# Mutating a minibinder against a SUKH superfamily protein

The target, a SUKH superfamily protein from Eubacteriales (possibly one domain of it): MLISKYGNGSKELVSEFESRLGIELDEEYKKFLVKYNGGDTPNTHVGIRGCSTDLRYLYGINTEKSIEDHLQIPIWENKQYLPIGTDFFGNYFVIGLSDENKGKVFFCNHERGFAVKQIADSFKVFLSKCKSEEIHPGARETPEEREKDLIARGSAHVITDVLREIWKKEYEKYKDMVQEKVIL

The starting 94-residue minibinder: MTPEELKKQLIKNIKEAKAKGLSFEQFMEEVAAFTELYIADLEKLIGPENKAESYKEAMETHAAMGEQLKDVLTPEQLDSALRLHQRYAQIFFD

The two are predicted to dock like this:
């Protein structure tokens, strides 16, 4: 699995977070928060039996895409599950907090009353189910460069304002994004 | 048009491009053009504020492309068309 990490994780940050929320996190997940503190997960597919989805990002502590901003979901109220990430459909990936389910990862479908389904026995197993592709070098090119390349290939007829908008959105998203392997 | 009509038009356009006997690169350039028109029309139809709904519909079209084009396109063409469609949907409706 590849991640563009948010960073600024530390044992102190995680310890303060656990104390403030009154929870105890799985050790593998704590290592992830210390090392990466969440991140964007472009081109990352999660293989789930009978259902597959794409991982949009994993939350961090005190980050723009944060765990703290997602504690208003119903499954948090009993402190049995912590939201750790999302897909592109508004569903959640959550990690168990109870003695019986600690460290297990679940998929939480918001369209089915936030029902949870176990998808991994541990956080490391969850990461192993995530397959990432590298951002294509062309996705980091400016719209002007991409237009120039198509014109040079004799394909000017495919260029539209919508395609230029897609290129602009890709460039703005990926131009500075660094991908690294998640290693715990 | 309806989401179903947009889906059918996209798939029809890809089948017609296949029938032209284009190079792989030229075929993918045609698929890119059809896909961006599909994305733009879907956004207009559903509304630009409804990104999650637009993404869901686009990924239903992704599934339909996989089913309806698997016997028409080569494995390489199909894989590339599906990846491009998903990439554009994720970028535009994110």

Binder helix 2 lies along target L150 to L163, helix 3 meets the target loop bearing F88 and F89, and helix 4 reaches target D54, R56 and the helical stretch around I166. Structures and outcomes alike are computed, not measured, with binding judged by how a structure predictor rates each interface. Each candidate is compared with the parent, the best design so far.

## Q86S

Problem: Binder Q86, in helix 4, hydrogen bonds to target D54. Can a smaller polar residue serve?

Solution: Serine brings a predicted loss, so Q86 stays. The model cannot place this candidate reliably, leaving its contacts unknown. Serine may be too short to reach D54.

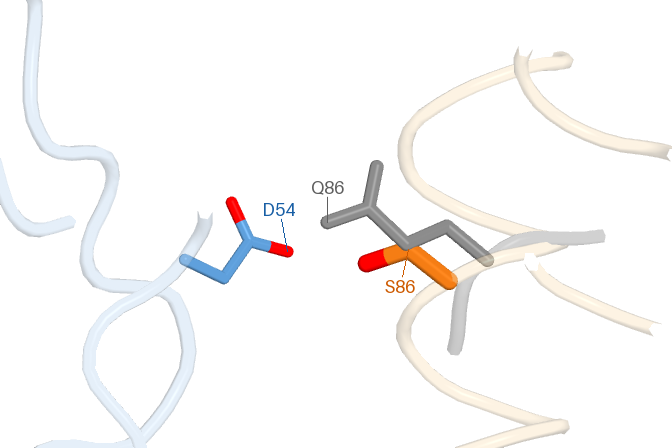
Q86S beside target D54, with the old side chain gray, the new one orange and target residues blue. Only one of the repeated predictions is pictured each time, with dashes for its possible hydrogen bonds; only those that persist from model to model count as bonds in the text.

## Y88F

Problem: Binder Y88, in helix 4, rests against target L163 and I166. What does removing its hydroxyl do?

Solution: The candidate scores above the parent and replaces it. The new ring holds no consistent contact here. Binder A52 gains target F89, Y55 gains target D54, F92 shifts from target E165 to I166, and Q90 loses its hydrogen bond. A less polar ring may let the binder settle differently.

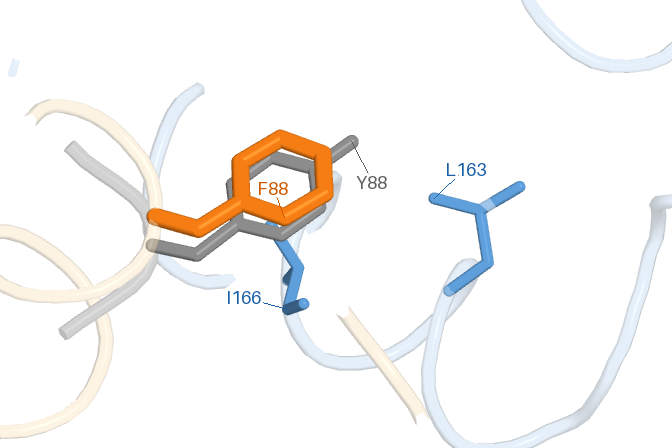
Y88F with target L163 and I166.

## Q86H

Problem: Binder Q86 now only grazes target D54. How does histidine compare?

Solution: Predicted binding is about the same, and Q86 remains. Histidine hydrogen bonds to D54, apparently with little net benefit.

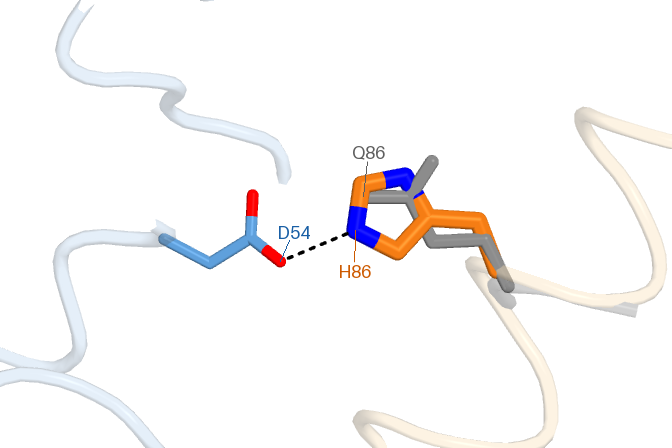
Q86H with target D54.

## E29D

Problem: Binder E29, in helix 2, touches target L150 and forms a salt bridge with R153. What if the acid is one carbon shorter?

Solution: The predicted gain is large, making this the parent. D29 keeps those contacts and hydrogen bonds to target S155, while binder Q26 gains a bond to the target R153 backbone and F92 leaves target K169. The shorter acid probably lets helix 2 sit closer.

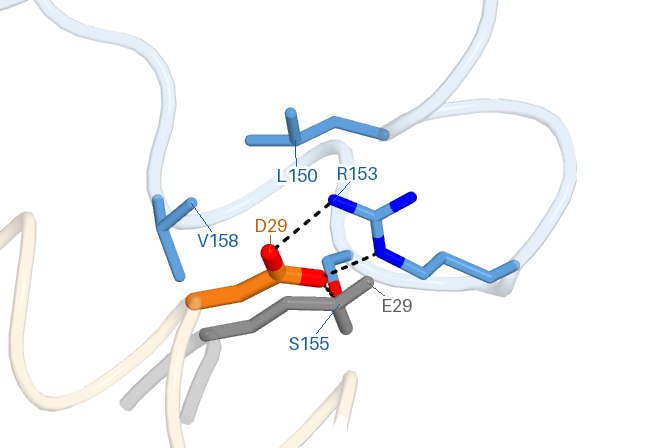
E29D with target L150, R153, S155 and V158.

## Y55H

Problem: Binder Y55, in helix 3, hydrogen bonds to target D54 and lies against F88 and F89. How does a smaller ring fare?

Solution: The modelled interaction gets much weaker, so Y55 stays. Histidine retains only target F88, and binder A52 loses target F89. This ring seems too small to span the acid and both phenylalanines.

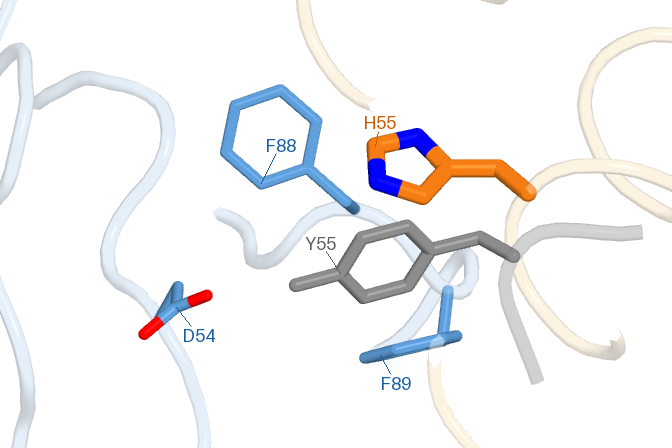
Y55H with target D54, F88 and F89.

## Q90W

Problem: In this parent, binder Q90 in helix 4 hydrogen bonds to target D54 and touches target F88. What does a bulky aromatic do?

Solution: It is computed to be unfavorable and is dropped. Tryptophan contacts target P42, F88 and K173 but makes no bond to D54. The added surface may not repay having a large ring beside charged groups.

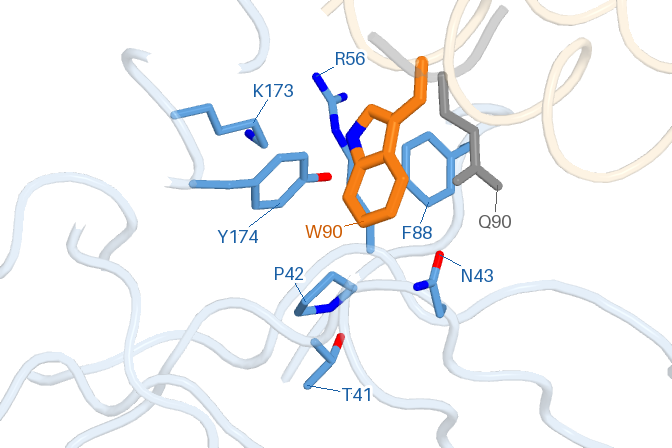
Q90W among target residues including P42, F88 and K173.

## Q26V

Problem: Binder Q26, in helix 2, hydrogen bonds to the backbone of target R153. What happens with valine?

Solution: This candidate scores far below the parent and is set aside. Its placement is too uncertain to read contacts from, but valine's side chain cannot hydrogen bond, which suggests the backbone link matters.

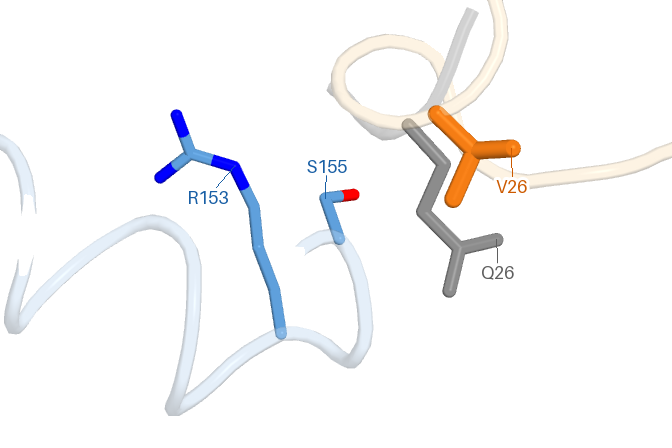
Q26V laid onto the parent's pose, with target R153 and S155.

## Y55N

Problem: Binder Y55 links target D54, F88 and F89. Can a small amide take its place?

Solution: The candidate is predicted to bind worse, and the parent stands. Asparagine touches target F88 and bonds to its backbone, but misses D54 and F89; binder A52 also loses F89. The new bond probably cannot replace the ring's coverage.

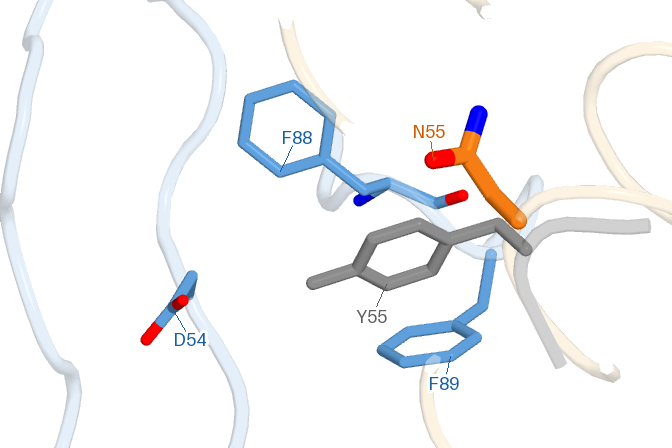
Y55N with target D54, F88 and F89.

## Y55I

Problem: Binder Y55 offers a hydroxyl to target D54 and a ring to target F88 and F89. What about a purely hydrophobic side chain?

Solution: The result is a predicted loss, so tyrosine is retained. Isoleucine only skims the phenylalanines, and binder A52 loses target F89, although E36 gains packing against target T160. Hydrophobicity without reach appears insufficient.

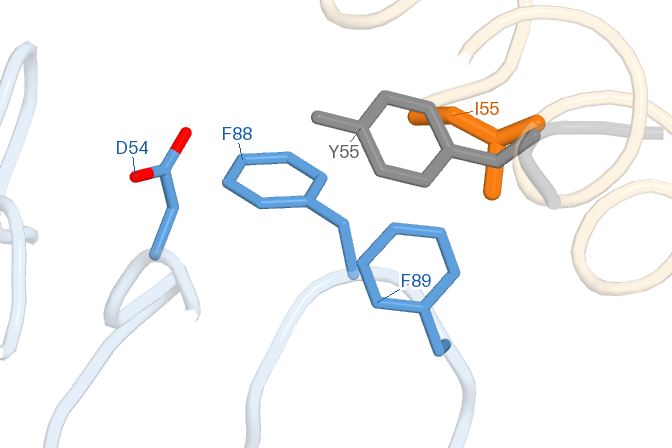
Y55I with target D54, F88 and F89.

## E36A

Problem: Binder E36, in helix 2, hydrogen bonds to target T160 and leans on V162 and L163. What follows from trimming it to alanine?

Solution: The modelled interaction gets much stronger, and this becomes the parent. Alanine gives up the hydrogen bond but keeps both hydrophobic contacts. Holding a charge against that nonpolar patch likely costs more than the bond returns.

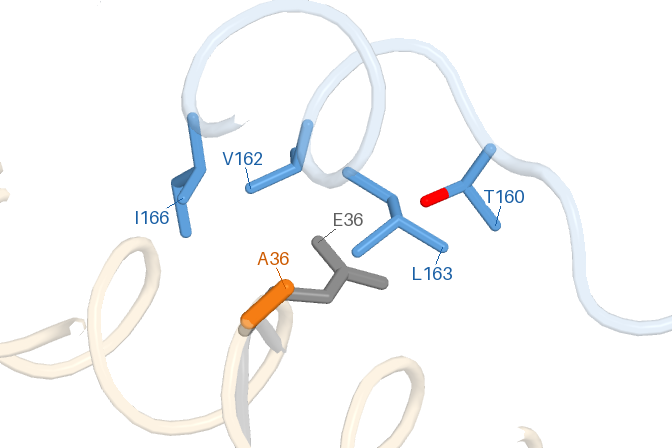
E36A with target T160, V162, L163 and I166.

## Q86K

Problem: Binder Q86 brushes target D54. Does a positive charge opposite this acid matter?

Solution: The candidate scores level with the parent and is not kept. Lysine forms a salt bridge with D54, and binder Q90 regains its bond there. The cost of shedding water may cancel the attraction.

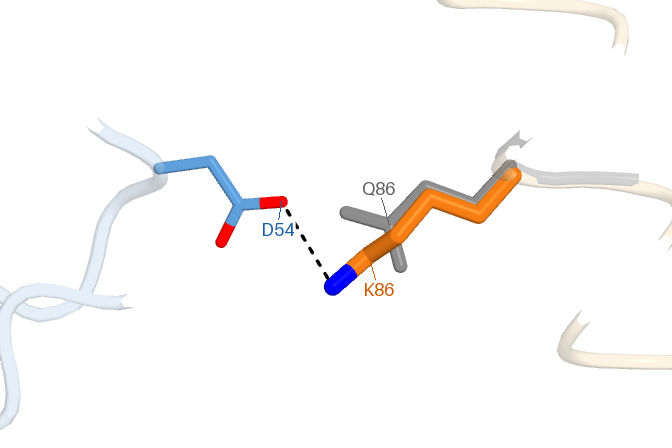
Q86K with target D54.

## L37K

Problem: Binder L37, in helix 2, lightly contacts target T160 and V162. How does lysine do here?

Solution: Predicted binding hardly moves, and L37 stays. Lysine just grazes V162, suggesting a peripheral position where a charge can remain in water.

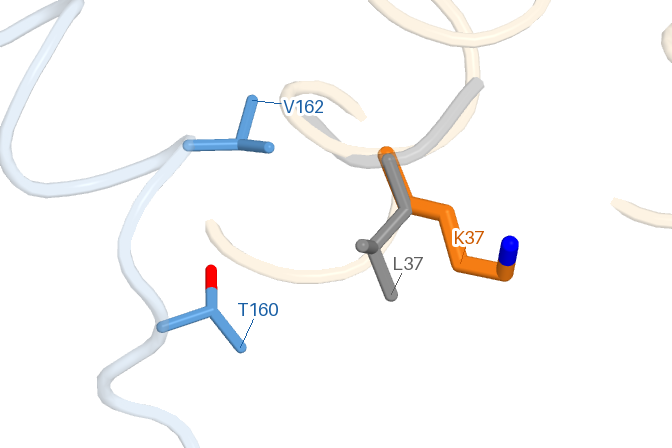
L37K with target T160 and V162.

## I39L

Problem: Binder I39, in helix 2, has no lasting target contact. What does moving its branch point do?

Solution: The mutation is computed to be neutral and is left out. Leucine brushes target I166, probably too lightly to matter.

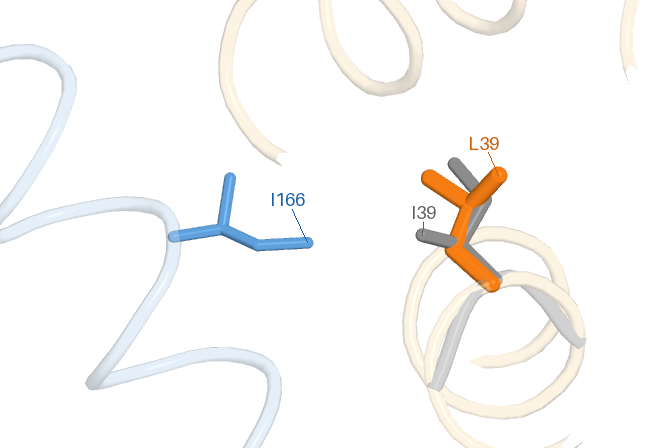
I39L with target I166.

## F92A

Problem: Binder F92, in helix 4, sits against target I166 and K169. What if its ring is removed?

Solution: The modelled interaction is essentially unchanged, and the parent keeps F92. Alanine makes no persistent contact, but binder I39 now meets target I166, which may compensate.

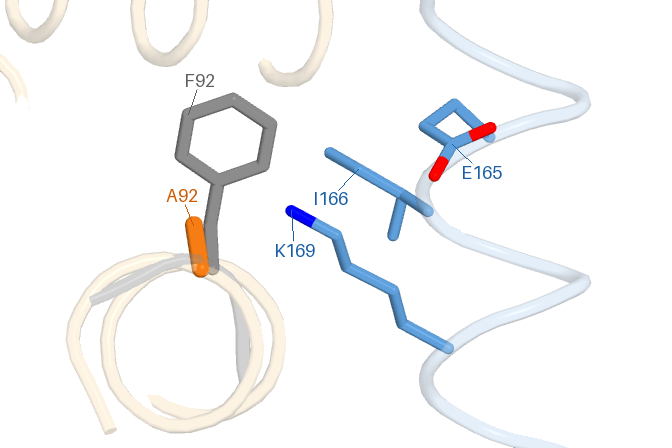
F92A with target E165, I166 and K169.

## K56L

Problem: Binder K56, in helix 3, lies along target F89 and forms a salt bridge with E111. How does uncharged leucine compare?

Solution: It scores below the parent, so K56 remains. Leucine keeps F89 and binder Q90 gains a bond to target D54, but the salt bridge disappears, the likely cause.

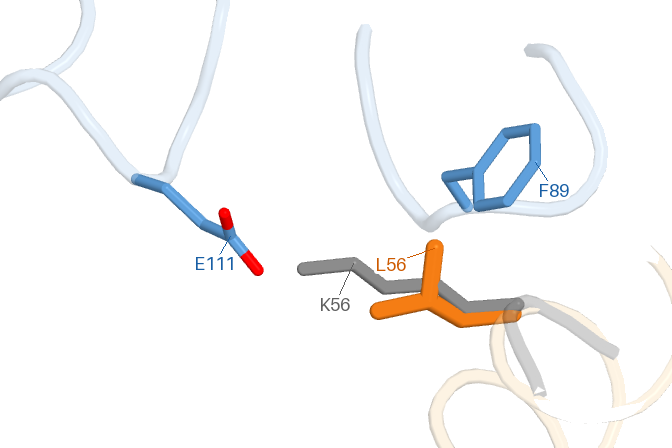
K56L with target F89 and E111.

## T74S

Problem: Binder T74, in a loop, makes no regular contact with the target. Does losing a methyl group register?

Solution: There is no clear predicted change, and T74 stays. Serine also lacks stable contacts, as expected away from the interface.

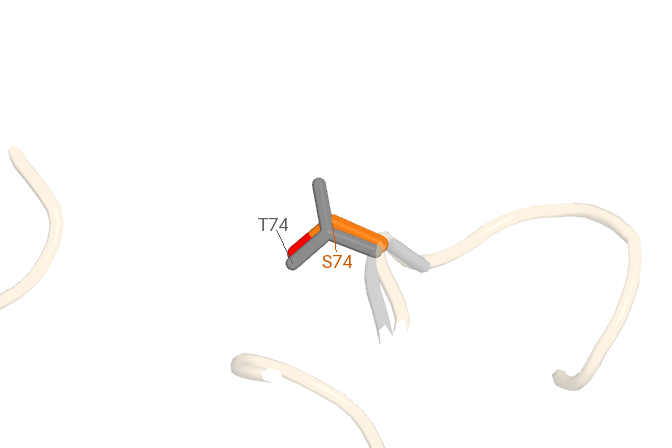
T74S, with no target residue near enough to draw.

## Y55R

Problem: Binder Y55 bonds to target D54 and covers target F88 and F89. Can a long, positive side chain fill that role?

Solution: The predicted loss is large, and Y55 is kept. Arginine touches target F88 but lies near target R56 instead of pairing with D54, so repulsion probably contributes. Binder A52 loses target F89, and new contacts from binder K56, M59 and A89 apparently cannot compensate.

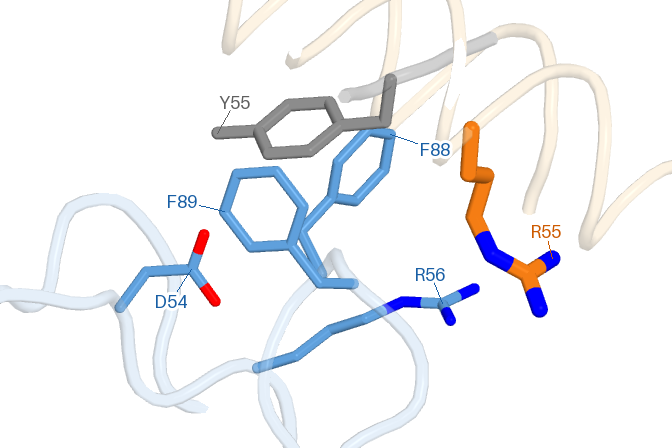
Y55R with target D54, R56, F88 and F89.

## The design with Y88F, E29D and E36A

The best design of the series is predicted to bind far better than the start, with a confidently modelled interface in which binder F88 does contact target L163 and I166.

Its sequence: MTPEELKKQLIKNIKEAKAKGLSFEQFMDEVAAFTALYIADLEKLIGPENKAESYKEAMETHAAMGEQLKDVLTPEQLDSALRLHQRFAQIFFD

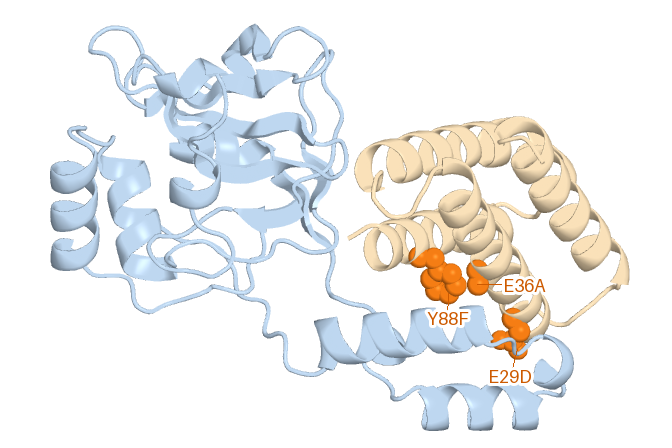
The whole complex, target pale blue and binder pale orange, with the Y88F, E29D and E36A side chains as orange spheres.

## What this target wants from a binder

On binder helix 2, the predictions favor a hydrogen-bonding glutamine at 26 and a short acid at 29, facing target R153 and S155. At 36, beside target V162 and L163, they prefer small, nonpolar alanine to glutamate.

On helix 3, they favor tyrosine at 55, spanning target D54, F88 and F89; histidine, asparagine, isoleucine and arginine all score below it. Position 56 does better with a positive charge for target E111.

On helix 4, they prefer phenylalanine to tyrosine at 88, and disfavor serine at 86 and tryptophan at 90. Binder R83, R87 and D94 form salt bridges and I91 adds packing, though no candidate tests them. The mutations tried at 37, 39, 74 and 92, like extra bonds from 86 to target D54, make little predicted difference, so an added contact alone is a poor reason to keep a mutation.